User: The target is a virulence protein from Prevotellaceae: MNKEGRLQTGTDSRQSIARSYFEWGNGMQVVRRGTGEVAMTEGELARFFGVTWKKVSGSLRAITEESILSPDERNAGERKIVTDKEVRGYAPLYPLPTIIALSFQLDCVEAHLFRRYVCSELMRPRNSVIPIIIYGRGVNS

The starting design is an antibody Fv: VH: QVQLQESGPGLVKPSQTLSLTCSFSGFSLSLSDSGVGWIRQPSGKGLEWLAHIDADDDKDYNPSLKSRLTISKDTSKNQVSLKITSVTAADTAVYFCAHLYGEMKRFDYWGQGTLVTVSS VL: DIQMTQSTSSLSASVGDRVTITCRASQSVYGNLNWYQQKPGKAVKLLIYYAKRLQSGVPSRFSGSGSGTDYTLTISSLQQEDFATYFCQQMYSPPYTFGQGTKLEIK

How does it sit on the target?

Expert: All structures and outcomes here are computed, so experiments might show something different. H: and L: mark the binder's heavy and light chains, unprefixed residues belong to the target, and numbering is sequential along each chain.

In the heavy chain, H:Asp33 forms a salt bridge with Arg88, CDR-H2 meets Thr52 and Lys54, and CDR-H3 reaches Glu42, Gly43, Trp53 and the strands around Arg88. The light chain covers the helix bearing Arg61, Thr64 and Glu65, along with strand residues Glu78, Tyr90 and Pro92. Each step is compared with the parent, the best design so far.

User: Any binding penalty from H:Glu103Asn?

Expert: Yes, a large predicted penalty. In CDR-H3, H:Glu103 rests against Gly43 and hydrogen-bonds to its backbone. Asparagine is shorter and neutral, so it may miss that contact, but the variant has no reliable pose to confirm this.

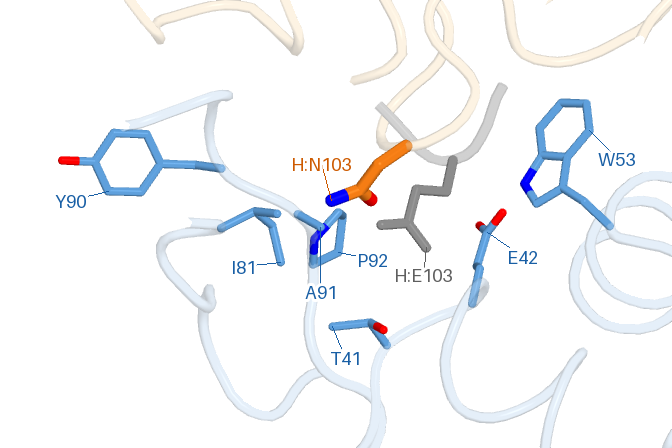
H:Glu103Asn laid onto the parent's pose near Glu42, Trp53 and Ala91, with the old side chain gray, the new one orange and target residues blue. Here and below, any dashes link polar atoms that lie close in one sampled model; the text follows the consensus of the predictions, so the two can differ.

User: Does L:Tyr92Leu make the binder less sticky toward the target?

Expert: Yes, it is predicted to be far less sticky. This CDR-L3 tyrosine lies against Arg61 and Glu65 and hydrogen-bonds to both. The variant cannot be placed with confidence, possibly because leucine lacks the flat ring and its polar tip.

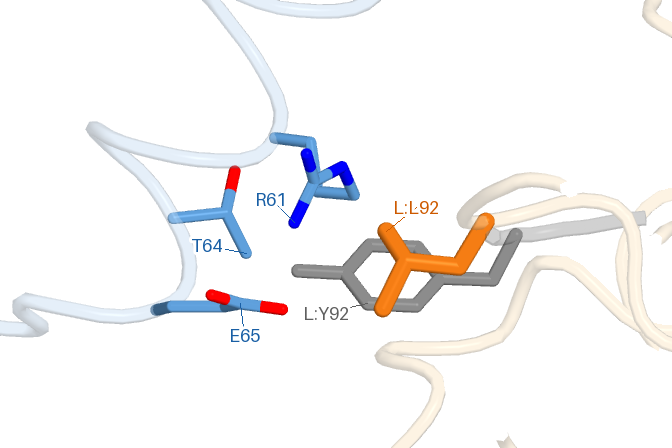
L:Tyr92Leu beside the target's Arg61, Thr64 and Glu65.

User: Is L:Tyr49Trp a stronger binder than the parent, or a weaker one?

Expert: A much weaker one, as modelled. This framework tyrosine hydrogen-bonds to the backbone of Tyr90. Tryptophan removes the hydroxyl and adds bulk. Either could matter, and the uncertain pose does not separate them.

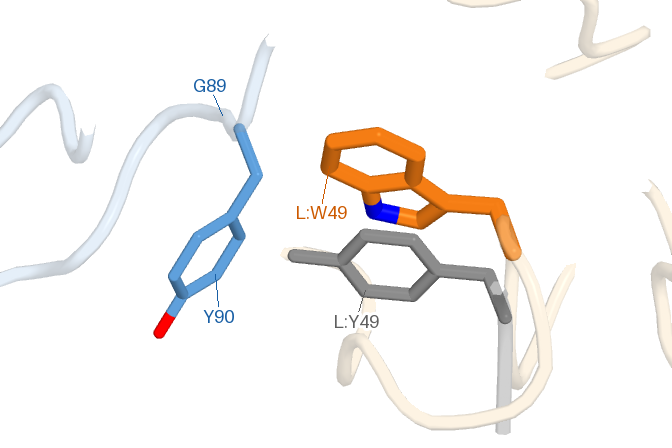
L:Tyr49Trp beside the target's Gly89 and Tyr90.

User: Is H:Asp60Glu likely to gain or lose affinity?

Expert: It is expected to lose a great deal. H:Asp60, in CDR-H2, forms a salt bridge with Lys54. Glutamate keeps the charge yet yields no dependable pose, which suggests that side-chain length matters here.

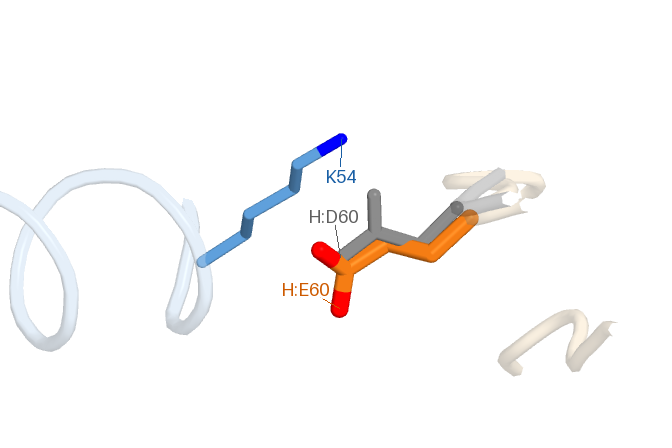
H:Asp60Glu beside the target's Lys54.

User: Claim: L:Met91Ala and the parent bind about equally. True or false?

Expert: False; the variant is predicted to bind far worse. L:Met91, in CDR-L3, has no consistent contact with the target, and the variant's placement is unresolved, so contacts do not explain this. The methionine may support the surrounding loops.

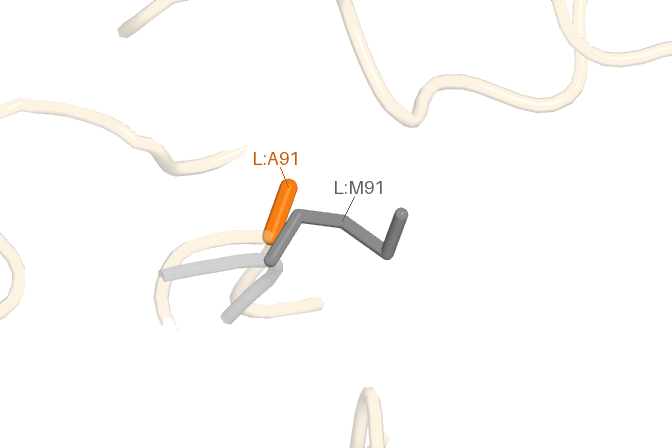
L:Met91Ala, with no target residue close enough to be drawn.

User: True or false: L:Pro94Trp would boost affinity.

Expert: False; computed affinity drops sharply. This CDR-L3 proline only grazes Arg61, and no trustworthy pose emerges with tryptophan. Replacing a small, rigid residue with a bulky one could reshape the loop or crowd the interface.

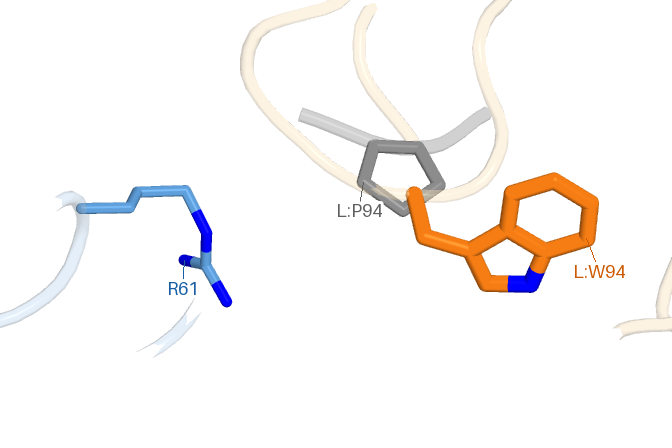
L:Pro94Trp beside the target's Arg61.

User: Any binding penalty from L:Tyr92Glu?

Expert: Yes, a heavy one in the prediction. The ring that lies against Arg61 and Glu65 is gone, and the new contacts are uncertain. Glutamate might repel Glu65, but neutral leucine also fares badly, pointing to the missing ring or its hydrogen bonds. The starting design remains the parent.

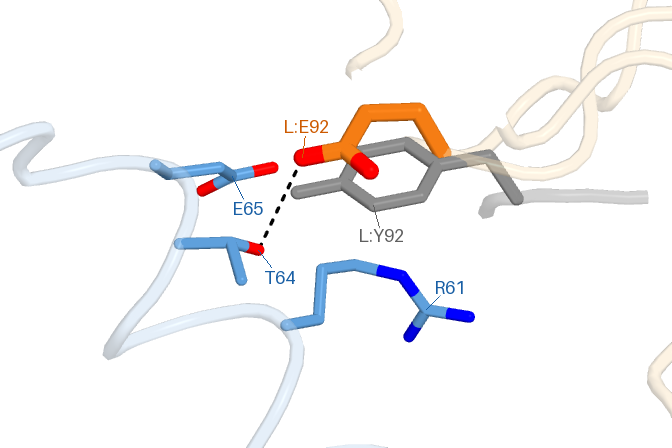
L:Tyr92Glu with the target's Arg61, Thr64 and Glu65.

User: With L:Tyr92Trp and L:Ser93Lys together, does the binder become less sticky?

Expert: No, it is predicted to be stickier, and this becomes the parent. L:Trp92 loses tyrosine's hydrogen bond to the Arg61 backbone, but keeps the other contacts with Arg61 and Glu65 and extends onto Thr64. L:Lys93 leans on Arg61 as serine does and adds a salt bridge with Glu65. This step alone cannot divide the credit.

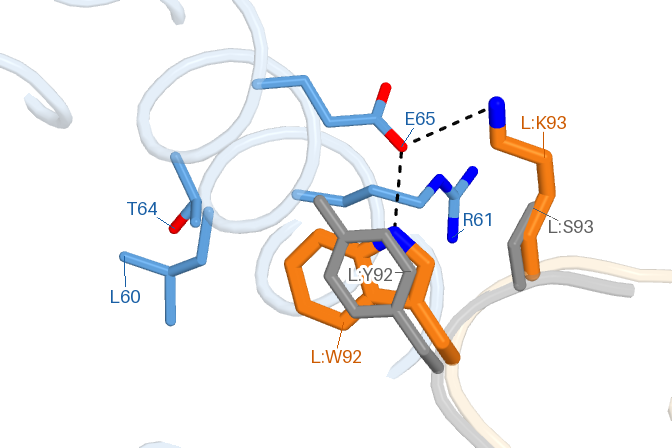
L:Tyr92Trp and L:Ser93Lys with the target's Leu60, Arg61, Thr64 and Glu65.

User: Which better describes the reversal L:Trp92Tyr: stronger than the parent, or weaker?

Expert: Weaker, by prediction. Tyrosine still engages Arg61 and Glu65 but gives up Thor64. Since L:Lys93 is unchanged, this isolates a benefit from tryptophan, probably because its broader ring covers more of the helix while still offering a hydrogen bond. L:Trp92 stays.

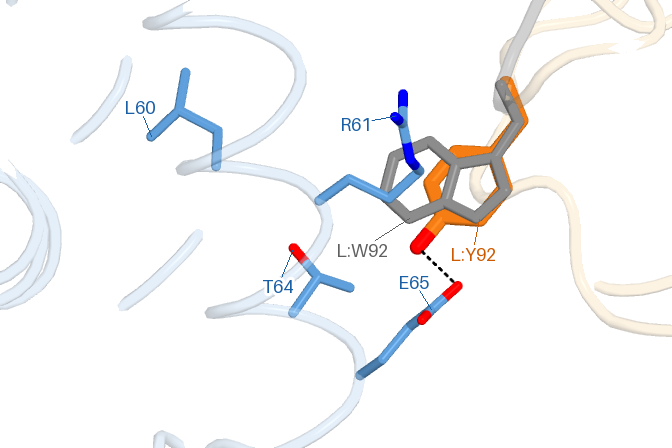
L:Trp92Tyr with the target's Leu60, Arg61, Thr64 and Glu65.

User: Assess whether L:Tyr30Thr with L:Lys93Val is likely to gain or lose affinity.

Expert: A large loss is expected. In the parent, L:Tyr30 of CDR-L1 rests on Thr64, while L:Lys93 touches Arg61 and pairs with Glu65. Shorter, uncharged replacements may loosen the hold on this helix, but there is no credible pose, and neither mutation can be blamed alone.

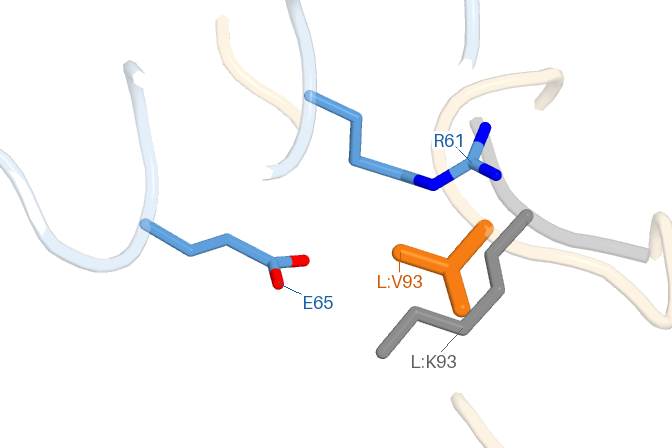
L:Lys93Val beside the target's Arg61 and Glu65.

User: Claim: H:Arg106Glu and the parent bind about equally. True or false?

Expert: True, predicted binding is about equal, and the parent is kept. H:Arg106, in CDR-H3, hydrogen-bonds to the Arg88 backbone, whereas glutamate makes no lasting contact. H:Glu103 and H:Met104 also lose their packing against Ala91. These contacts seem dispensable, or removing a positive charge near Arg88 may offset their loss.

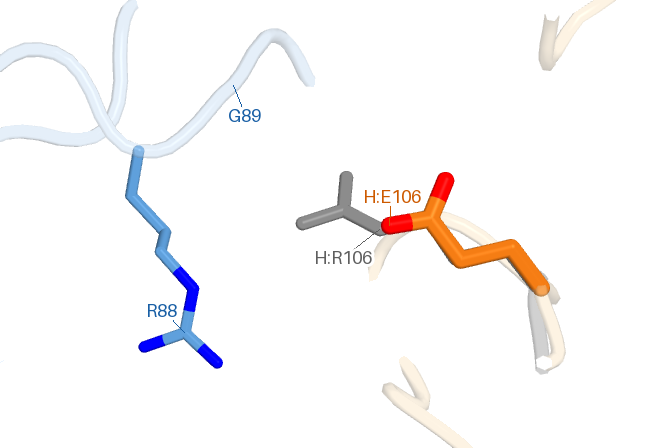
H:Arg106Glu beside the target's Arg88 and Gly89.

User: True or false: H:Tyr101Asp would boost affinity.

Expert: True, modelled affinity rises greatly, and the mutation is carried forward. In the current parent, this CDR-H3 tyrosine only brushes Ile81, and aspartate makes similarly faint contact with Arg88. Meanwhile H:Arg106 comes close to the like-charged Arg88, and H:Met104 leaves Ala91. These contacts hardly explain so large a gain, though a negative charge between the arginines is a plausible help.

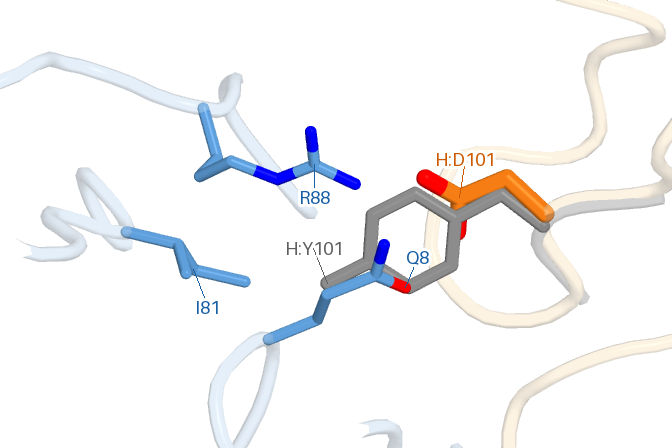
H:Tyr101Asp with the target's Gln8, Ile81 and Arg88.

User: Any binding penalty from H:Gly102Leu?

Expert: None; it is a predicted bonus, and the variant becomes the parent. Glycine scarcely reaches Glu42 and Trp53, while leucine gives CDR-H3 a nonpolar side chain against Trp53. Nearby, H:Asp56 gains a hydrogen bond to the Trp53 backbone, and H:Glu103 trades its bond to Thr41 for one to the Glu42 backbone. Covering the aromatic ring probably helps, and these adjustments may too.

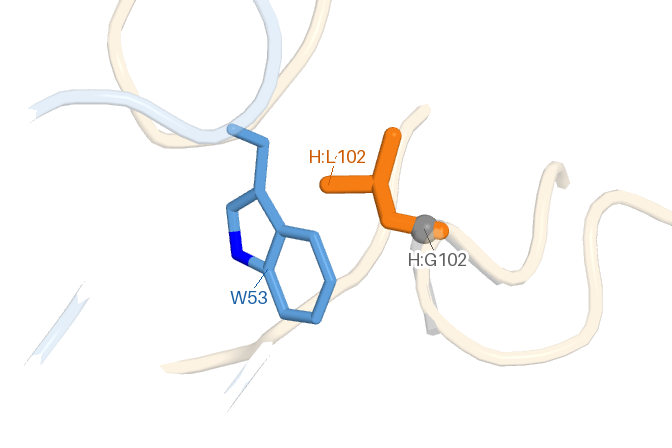
H:Gly102Leu beside the target's Trp53.

User: Does L:Tyr50Phe leave the binder less sticky?

Expert: No, it is modelled as about equally sticky, so the parent keeps tyrosine. Either ring at this CDR-L2 position sits against Pro92, suggesting that the hydroxyl contributes little.

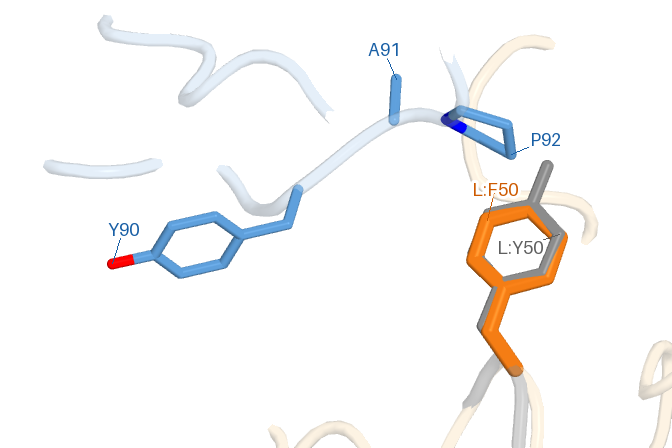
L:Tyr50Phe with the target's Tyr90, Ala91 and Pro92.

User: Does H:Asp54Glu with L:Tyr49Phe give a stronger binder than the parent, or a weaker one?

Expert: A weaker one in the prediction, so neither is kept. In CDR-H2, H:Asp54 skims Trp53, and glutamate only skims Trp53 and Lys54. L:Phe49 lies against Gly89 but cannot make tyrosine's hydrogen bond to the Tyr90 backbone. Elsewhere, H:Asp33 and H:Asp101 lose the salt bridges they make with Arg88 in this parent, and H:Glu103 switches from the Glu42 backbone to Thr41. The lost polar contacts may explain the decline, but neither mutation is isolated.

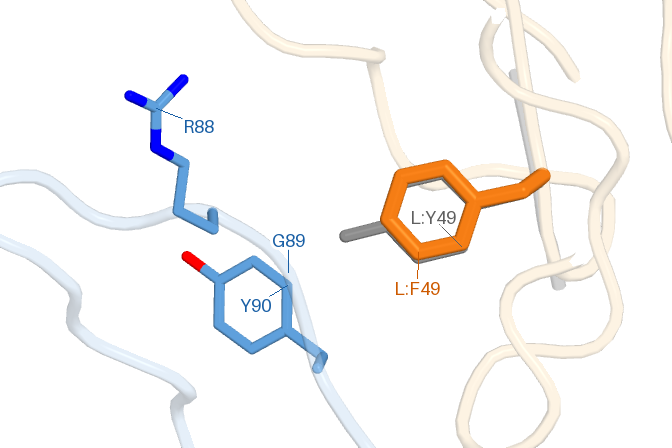
L:Tyr49Phe with the target's Arg88, Gly89 and Tyr90.

User: Which design is best overall?

Expert: The one carrying H:Tyr101Asp, H:Gly102Leu, L:Tyr92Trp and L:Ser93Lys. It is predicted to bind far better than the start, with a confidently modelled interface.

Its sequence is: VH: QVQLQESGPGLVKPSQTLSLTCSFSGFSLSLSDSGVGWIRQPSGKGLEWLAHIDADDDKDYNPSLKSRLTISKDTSKNQVSLKITSVTAADTAVYFCAHLDLEMKRFDYWGQGTLVTVSS VL: DIQMTQSTSSLSASVGDRVTITCRASQSVYGNLNWYQQKPGKAVKLLIYYAKRLQSGVPSRFSGSGSGTDYTLTISSLQQEDFATYFCQQMWKPPYTFGQGTKLEIK

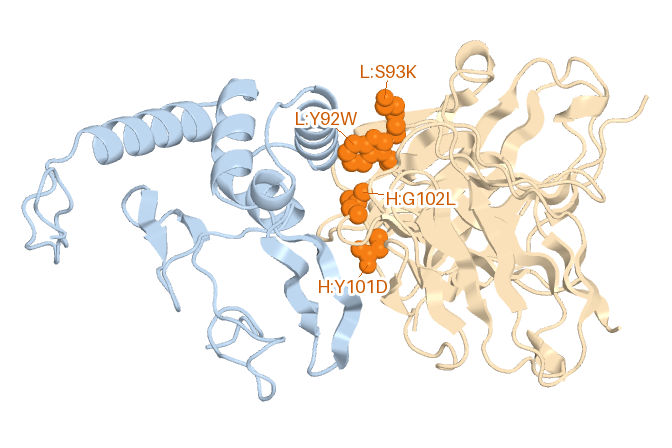
The whole final complex, with the target pale blue, the binder pale orange and side chains that differ from the start as orange spheres.

User: What does this target want from a binder?

Expert: Along the helix from Arg61 to Glu65, the predictions favor a broad aromatic that can donate a hydrogen bond, best supplied by L:Trp92. L:Tyr30 and the positive L:Lys93 accompany it, though their separate contributions are unknown.

They also favor acidic side chains facing the target's basic ones, with H:Asp33 and H:Asp101 at Arg88 and the short H:Asp60 at Lys54. Trp53 suits a nonpolar partner such as H:Leu102. The target's backbone takes hydrogen bonds from H:Glu103 at Glu42 and Gly43, and from L:Tyr49 at Tyr90.

H:Arg106Glu and L:Tyr50Phe appear tolerated. The predictions argue against leucine or glutamate in place of L:Trp92, asparagine for H:Glu103, tryptophan for L:Tyr49, and lengthening H:Asp60. They also favor keeping L:Met91 and L:Pro94, where the replacements tried are costly even though those residues have little direct contact with the target.